Designing a minibinder for a Listeria MarR-type protein

A glutamine stands in the middle of this binding site, on a helix it shares with isoleucines and glutamates. The target is an HTH marR-type domain-containing protein from Listeria, and the binder is a helical protein of 74 residues. All structures here are predictions, and every outcome comes from comparing such models, with nothing measured.

Target sequence: MPTLQQTGDIIKAIVSVNNALSQITKQHESELGVTFHQLAIINTIQFHQGGTLKQVIDQLSLSKSTASTQVDQLVTKGYIKREFSKKDRRETRLTLTTKGIELAQQSIEILPFYQTTQEQLATQSPATIEAITETLTQVLTQLQHLKGAKK

Starting binder: SESPEEAAKKLFRKNYKLFLKRGLEIEAEVMRRRFKRKLEKNKNKSPPERGEILARLARVYALYFALLLKSKKN

Modelled complex:
Amino acid sequence: MPTLQQTGDIIKAIVSVNNALSQITKQHESELGVTFHQLAIINTIQFHQGGTLKQVIDQLSLSKSTASTQVDQLVTKGYIKREFSKKDRRETRLTLTTKGIELAQQSIEILPFYQTTQEQLATQSPATIEAITETLTQVLTQLQHLKGAKK
Amino acid sequence: SESPEEAAKKLFRKNYKLFLKRGLEIEAEVMRRRFKRKLEKNKNKSPPERGEILARLARVYALYFALLLKSKKN
Repeated sequence: MPTLQQTGDIIKAIVSVNNALSQITKQHESELGVTFHQLAIINTIQFHQGGTLKQVIDQLSLSKSTASTQVDQLVTKGYIKREFSKKDRRETRLTLTTKGIELAQQSIEILPFYQTTQEQLATQSPATIEAITETLTQVLTQLQHLKGAKK
Repeated sequence: SESPEEAAKKLFRKNYKLFLKRGLEIEAEVMRRRFKRKLEKNKNKSPPERGEILARLARVYALYFALLLKSKKN
């Protein structure tokens, strides 16, 4: 059983890391041409190769209205296109345009935290990195469960 | 003992072939265009400086490819 201090330290670290990622992305927004949330949507779609609006909402913990608005803006900017299933028009598939794919690739180069994190973790064993990833995934799953439990 | 620039070009070619092998032609072409632009933009830099810039980009594409492969299964 972790101590209350240990639990508090982990939560504080998660919040601090997220705030730092957001601020670094904001510093590069003019070069990127998109906001932090818009970039997160583009990268979610790229790594799921034709994701759905539901996947974007679930992956990023966004409200449906926020996700829909951001996707609309990205379609208007020419980064995303919508494709509707003829069987179910509510199942909207999202794919990146060539412009969107280029931005996704460019973002990994522009934002320093991808390479910095890789370098910082280079001294850790694969088992340690896996354990960190699993623990953070479990924390996210529990937070998503708490969000849904109020329904 | 190959130069950093030649190492970066080797990694780029490896990534490009892997993208094509997986049927990711659009992604491969975007990557090729970006690498080509970076090479031209930095052609007048010193060899060590140019090599480091290209090596960083090649590692970016290796990471990008790894992330793309992981998510394709999901």

That glutamine is the target's Q105, flanked by I101, E102, Q106, I108 and E109, with Q46 and F47 on a nearby helix. The binder's second helix lies along the stretch from I101 to E109, and its third reaches across to F47. Each mutant carries one or more swaps in the binder and is compared with the reference, the best design so far.

1. With F19L and L57R, predicted binding improves. Binder position 19, on the first helix, only grazes the target's Q105 as phenylalanine and has no lasting contact as leucine. R57, on the third helix, rests against the target's E109 as leucine did, but brings a positive charge to this acidic neighbor. That may explain the gain, though neither swap is tested alone. Both are carried forward.

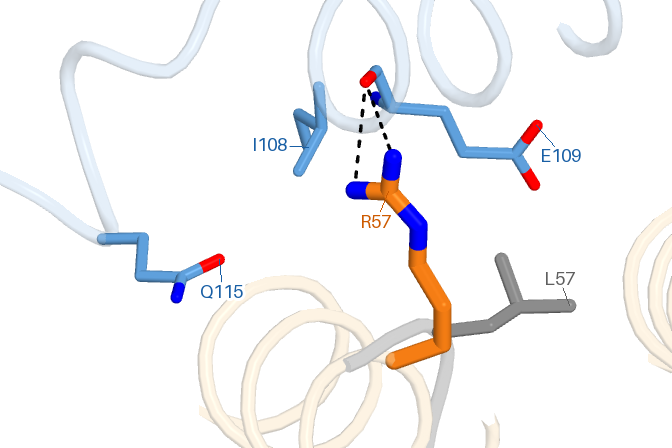
L57R near the target's I108, E109 and Q115, with the old side chain gray, the new one orange and target residues blue. Each close-up shows one of several predicted models, with close polar atoms joined by dashes; some don't hold up in repeat predictions, and the text doesn't count them.

2. R34L with Y61L likely makes the binder tighter than the reference. On the second helix, R34 gives up salt bridges to the target's E102 and E109, while L34 lies against E102, Q105 and Q106. L61 keeps the tyrosine's contact with Q105 but leaves E109, which now pairs with the binder's K38. Polar side chains have nonpolar stems, and leucine may cover these well. Both swaps stay.

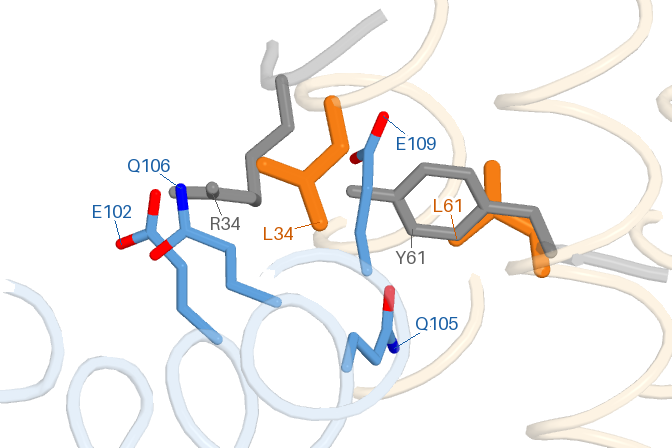
R34L and Y61L with the target's E102, Q105, Q106 and E109.

3. Once V60A is introduced, the modelled interaction strengthens. Alanine touches the target's I108 and E109, just as valine did. The binder's R56 and R57 now settle against E109, with R56 hydrogen-bonding to its backbone, although Y64 loses its hydrogen bond to the target's Q46. The smaller side chain plausibly lets the third helix sit closer. This mutant becomes the reference.

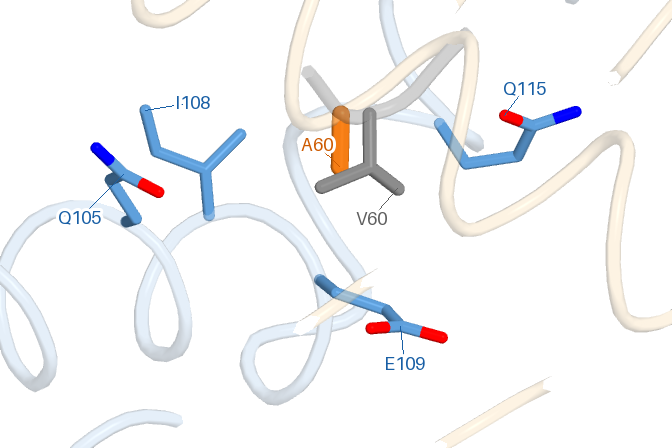
V60A with the target's Q105, I108, E109 and Q115.

4. In the R56G, R57E mutant, the predicted bond with the target is far weaker than in the reference. G56 has no side chain to reach the target's E109 and only brushes Q115. E57 replaces a salt bridge to E109 with a like charge. Repulsion, lost contact and glycine's tendency to loosen a helix could all contribute. The arginines remain.

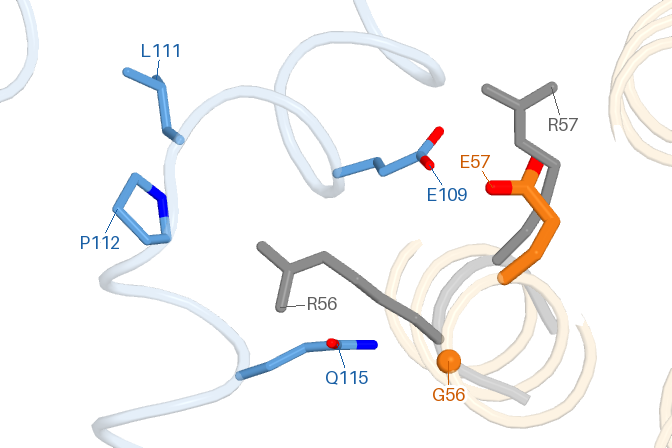
R56G and R57E with the target's E109, L111, P112 and Q115.

5. For this binder, the pair M31A and L68V helps predicted binding. Position 31 keeps its backbone hydrogen bond to the target's Q105. L68 lay against the target's Q46, whereas V68 only skims Q46 and F47, and the binder's Y64 regains its hydrogen bond to Q46. Trimming bulk may ease the fit, but the credit cannot be divided. Both swaps join the reference.

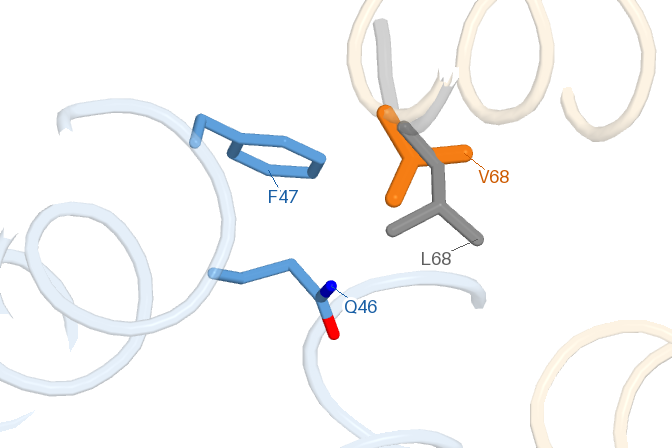
L68V beside the target's Q46 and F47.

6. With L34S and Y64K, computed engagement of the target wanes sharply. S34 retains none of leucine's steady contacts with the target's E102, Q105 and Q106. K64 hydrogen-bonds to the target's N43 and Q46 and still reaches A104, Q105 and I108, but loses the tyrosine's contact with F47. An added hydrogen bond apparently cannot repay the lost packing at the two positions. Neither swap is kept.

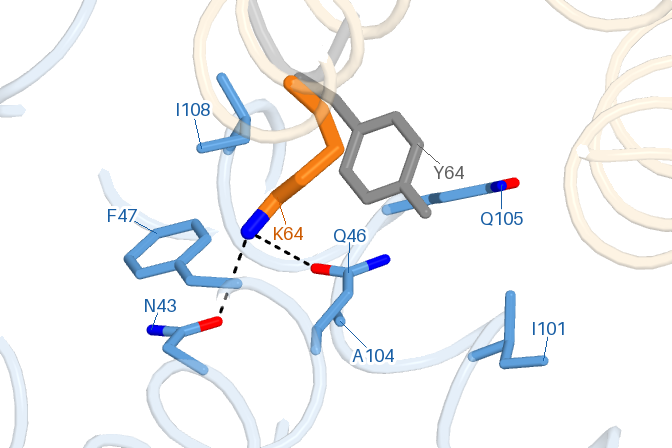
Y64K among the target's N43, Q46, F47, I101, A104, Q105 and I108.

7. As for E27L and Y64H, predicted binding suffers badly. The model cannot place this mutant reliably, so only the old contacts are known. E27 made a backbone hydrogen bond to the target's Q105, and Y64 spanned two target helices, from Q46 and F47 to A104, Q105 and I108. Histidine may be too short and polar for that role, though the swap at 27 could also be responsible. The reference stands.

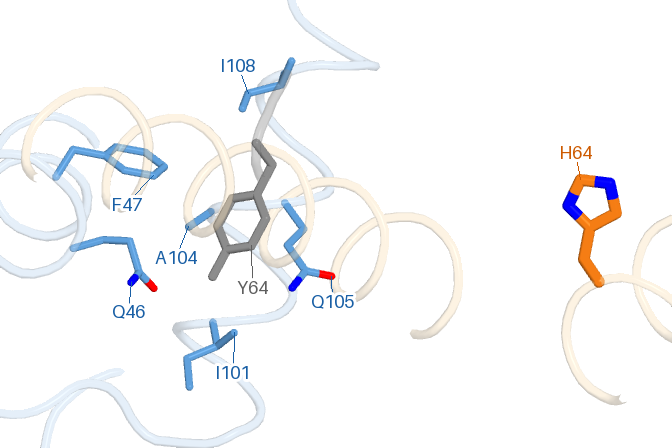
Y64H laid onto the earlier design's pose, with the target's Q46, F47, I101, A104, Q105 and I108.

8. A31H with S71V likely makes a much looser binder than the reference. No trustworthy pose emerges. A31 had its backbone bond to the target's Q105, while S71, late in the third helix, touched F47 and hydrogen-bonded to the backbone of Q46. Both replacements are larger, and valine lacks the hydroxyl, but the cause remains open. Both are dropped.

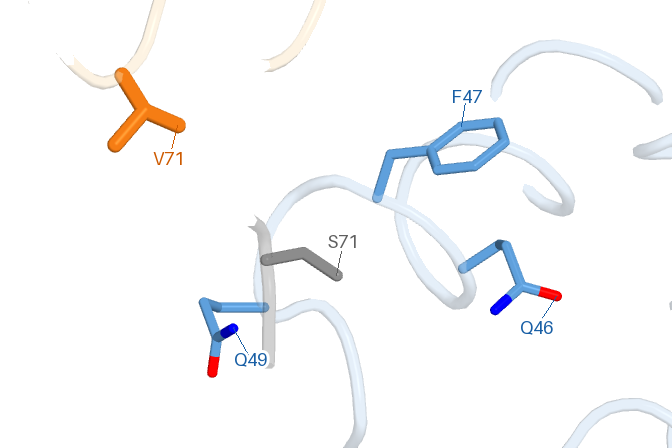
S71V laid onto the earlier design's pose, near the target's Q46, F47 and Q49.

9. Once L34V, R59D and S71W are introduced, the predicted interaction weakens greatly. V34 reaches only the target's E102, leaving Q105 and Q106. R59 had only a marginal contact with the target's Q115, and D59 has no stable one. W71 lies against the target's F47 and H48 but lacks serine's hydrogen bond. The binder's L61 also leaves Q105, so poorer coverage of that glutamine is one possible cause. None is retained.

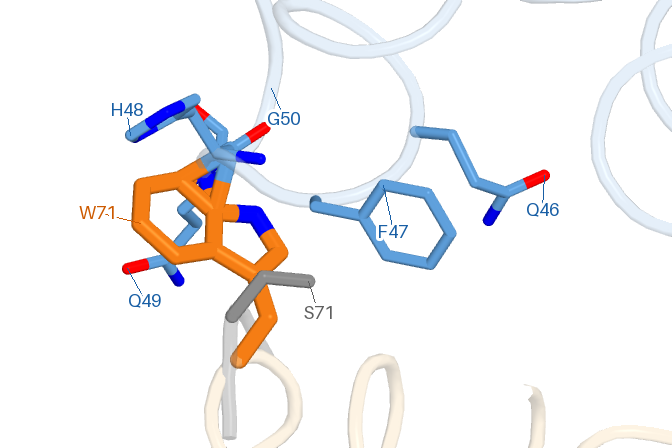
S71W with the target's Q46, F47, H48, Q49 and G50.

10. In the R33E, K38E mutant, the modelled bond with the target is weaker than in the reference. Position 33 loses just a glancing contact with the target's T98. At 38, a salt bridge to the target's E109 becomes an encounter between two negative charges. As with E57, an acid near E109 is the likelier problem. The reference is unchanged.

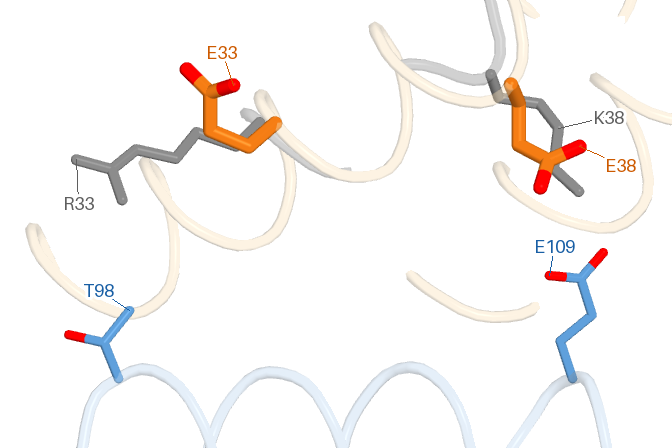
K38E and R33E with the target's T98 and E109.

11. For this binder, combining L34V and K38F severely hinders predicted binding. Valine again touches only the target's E102. F38 hardly reaches the target's E109 and has no charge to replace the lysine's salt bridge. The second helix thus gives up both packing and charge pairing, and either loss could matter. Neither swap goes forward.

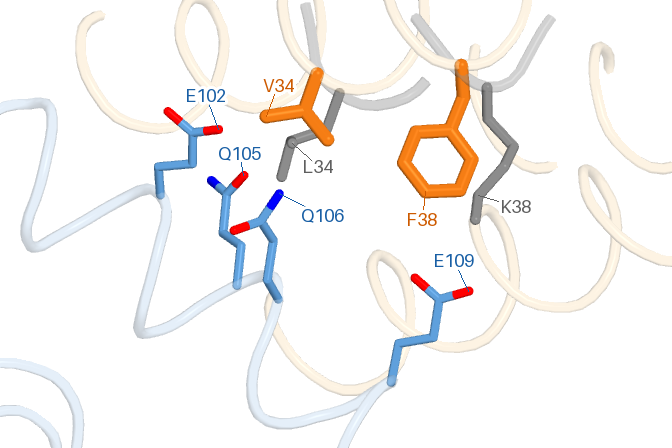
L34V and K38F with the target's E102, Q105, Q106 and E109.

12. With I26L, R57I and L61W, predicted engagement of the target wanes. L26 makes fuller contact with the target's I101, while I57 touches E109 without a salt bridge. W61 lies against the target's Q105 and hydrogen-bonds to its backbone, but the binder's E27, V30 and A31 all lose their hold on that residue. The large ring may displace the second helix, and the missing charge may add to the cost. All are discarded.

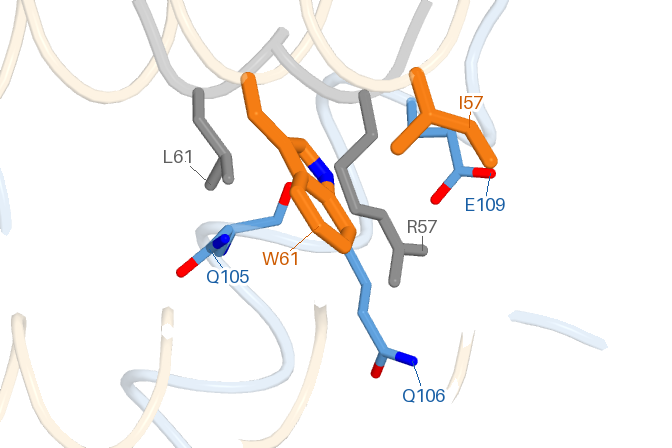
L61W and R57I with the target's Q105, Q106 and E109.

13. In the case of L34Y, modelled binding suffers heavily. Tyrosine keeps the contact with the target's Q106 and hydrogen-bonds to E109, but leaves E102 and Q105, and the binder's K38 loses its salt bridge to E109. This lone swap shows that position 34 matters in its own right. Leucine seems to fit where serine and valine fall short and tyrosine overreaches, and it stays.

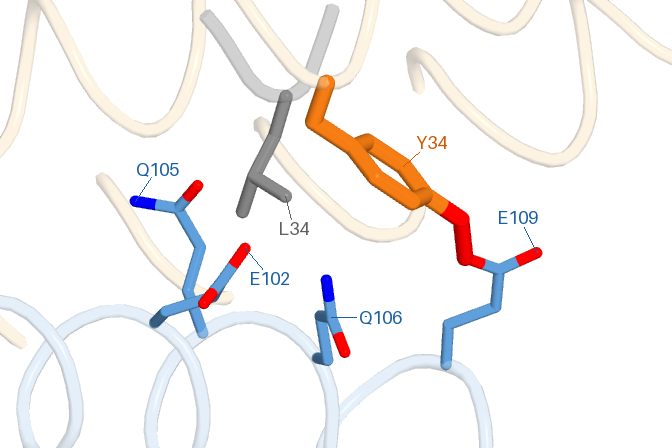
L34Y with the target's E102, Q105, Q106 and E109.

14. Together, L63I, S71A and N74Q likely make the binder tighter than the reference. I63 sits against the target's I108 and Y114, as leucine did. A71 keeps the contact with the target's F47 without serine's hydrogen bond, so that bond appears dispensable. At the binder's tail, N74 grazed the target's Q49 and Q74 has no regular partner. The contacts do not explain the gain. This mutant is the new reference.

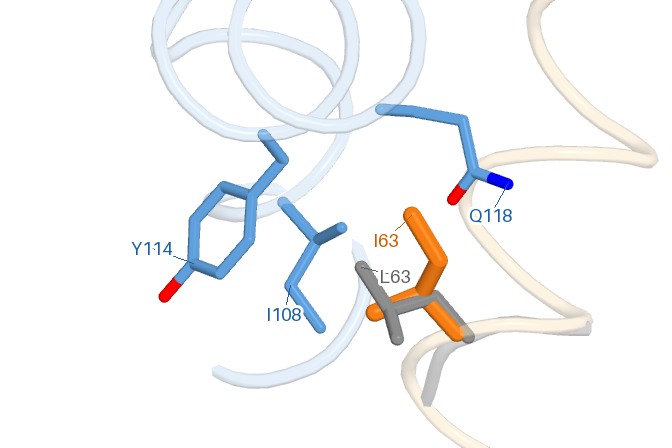
L63I with the target's I108, Y114 and Q118.

15. Once A31Q, L61H and I63M are introduced, the computed interaction weakens drastically. The model finds no dependable placement. In the reference, A31 and L61 both meet the target's Q105, and I63 meets I108 and Y114. More polar side chains around Q105 might disturb the fit, but no single swap can be blamed. None is kept.

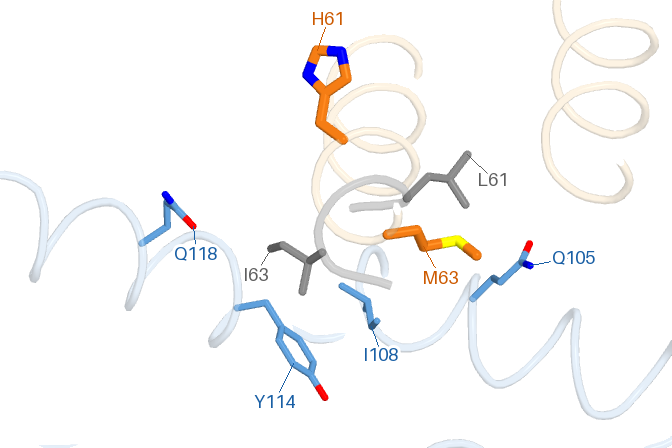
I63M and L61H laid onto the earlier design's pose, with the target's Q105, I108, Y114 and Q118.

16. In the E27I, R59H, V68M mutant, the predicted bond with the target is much weaker than in the reference. The pose is again uncertain. Before the swaps, E27 had its backbone bond to the target's Q105, R59 skimmed Q115 and V68 touched F47. Both mutants that make position 27 hydrophobic lose their pose, which is suggestive, but each carries other swaps. The reference stands.

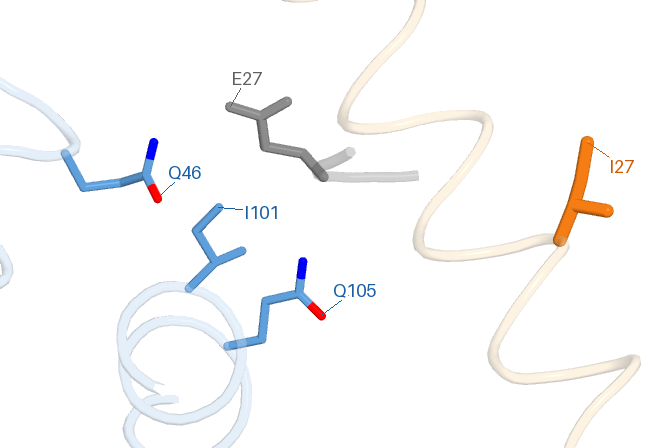
E27I laid onto the earlier design's pose, with the target's Q46, I101 and Q105.

The best design overall is mutant 14, which carries F19L, M31A, R34L, L57R, V60A, Y61L, L63I, L68V, S71A and N74Q. It is predicted to bind far better than the starting design, with a confidently modelled interface.

Final binder: SESPEEAAKKLFRKNYKLLLKRGLEIEAEVARRLFKRKLEKNKNKSPPERGEILARRARALAIYFALVLKAKKQ

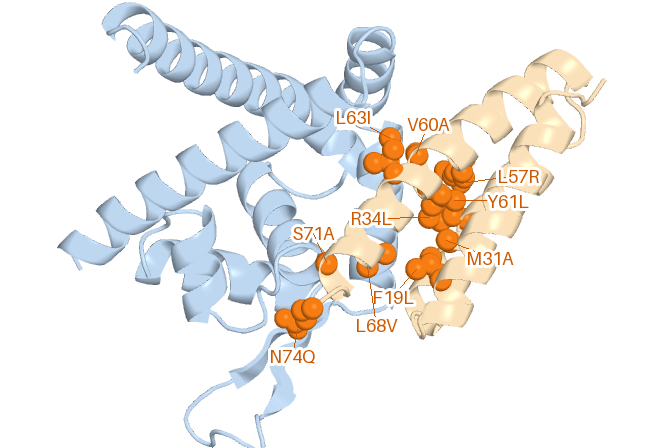
The final complex, with the target pale blue, the binder pale orange and side chains that differ from the start as orange spheres.

The predictions favor a binder that surrounds the target's Q105 with modest nonpolar side chains, V30, L34 and L61, supported by backbone hydrogen bonds at E27 and A31. They favor positive charge facing the target's glutamates, with R37 at E102 and K38, R56 and R57 around E109. The binder's Y64 links the two target helices, while a small A60 and an aliphatic I63 meet I108. Binder residues L67, V68 and A71 offer a nonpolar surface to the target's F47.

The clearest single lessons are to prefer alanine to valine at binder position 60 and leucine to tyrosine at 34. With less certainty, since the swaps come in groups, the predictions argue against acids near the target's E109 and against removing the positive charges there. On the binder, they also disfavor short side chains at 34, rings at 61, added bulk at 31 or 71, and replacing E27 or Y64.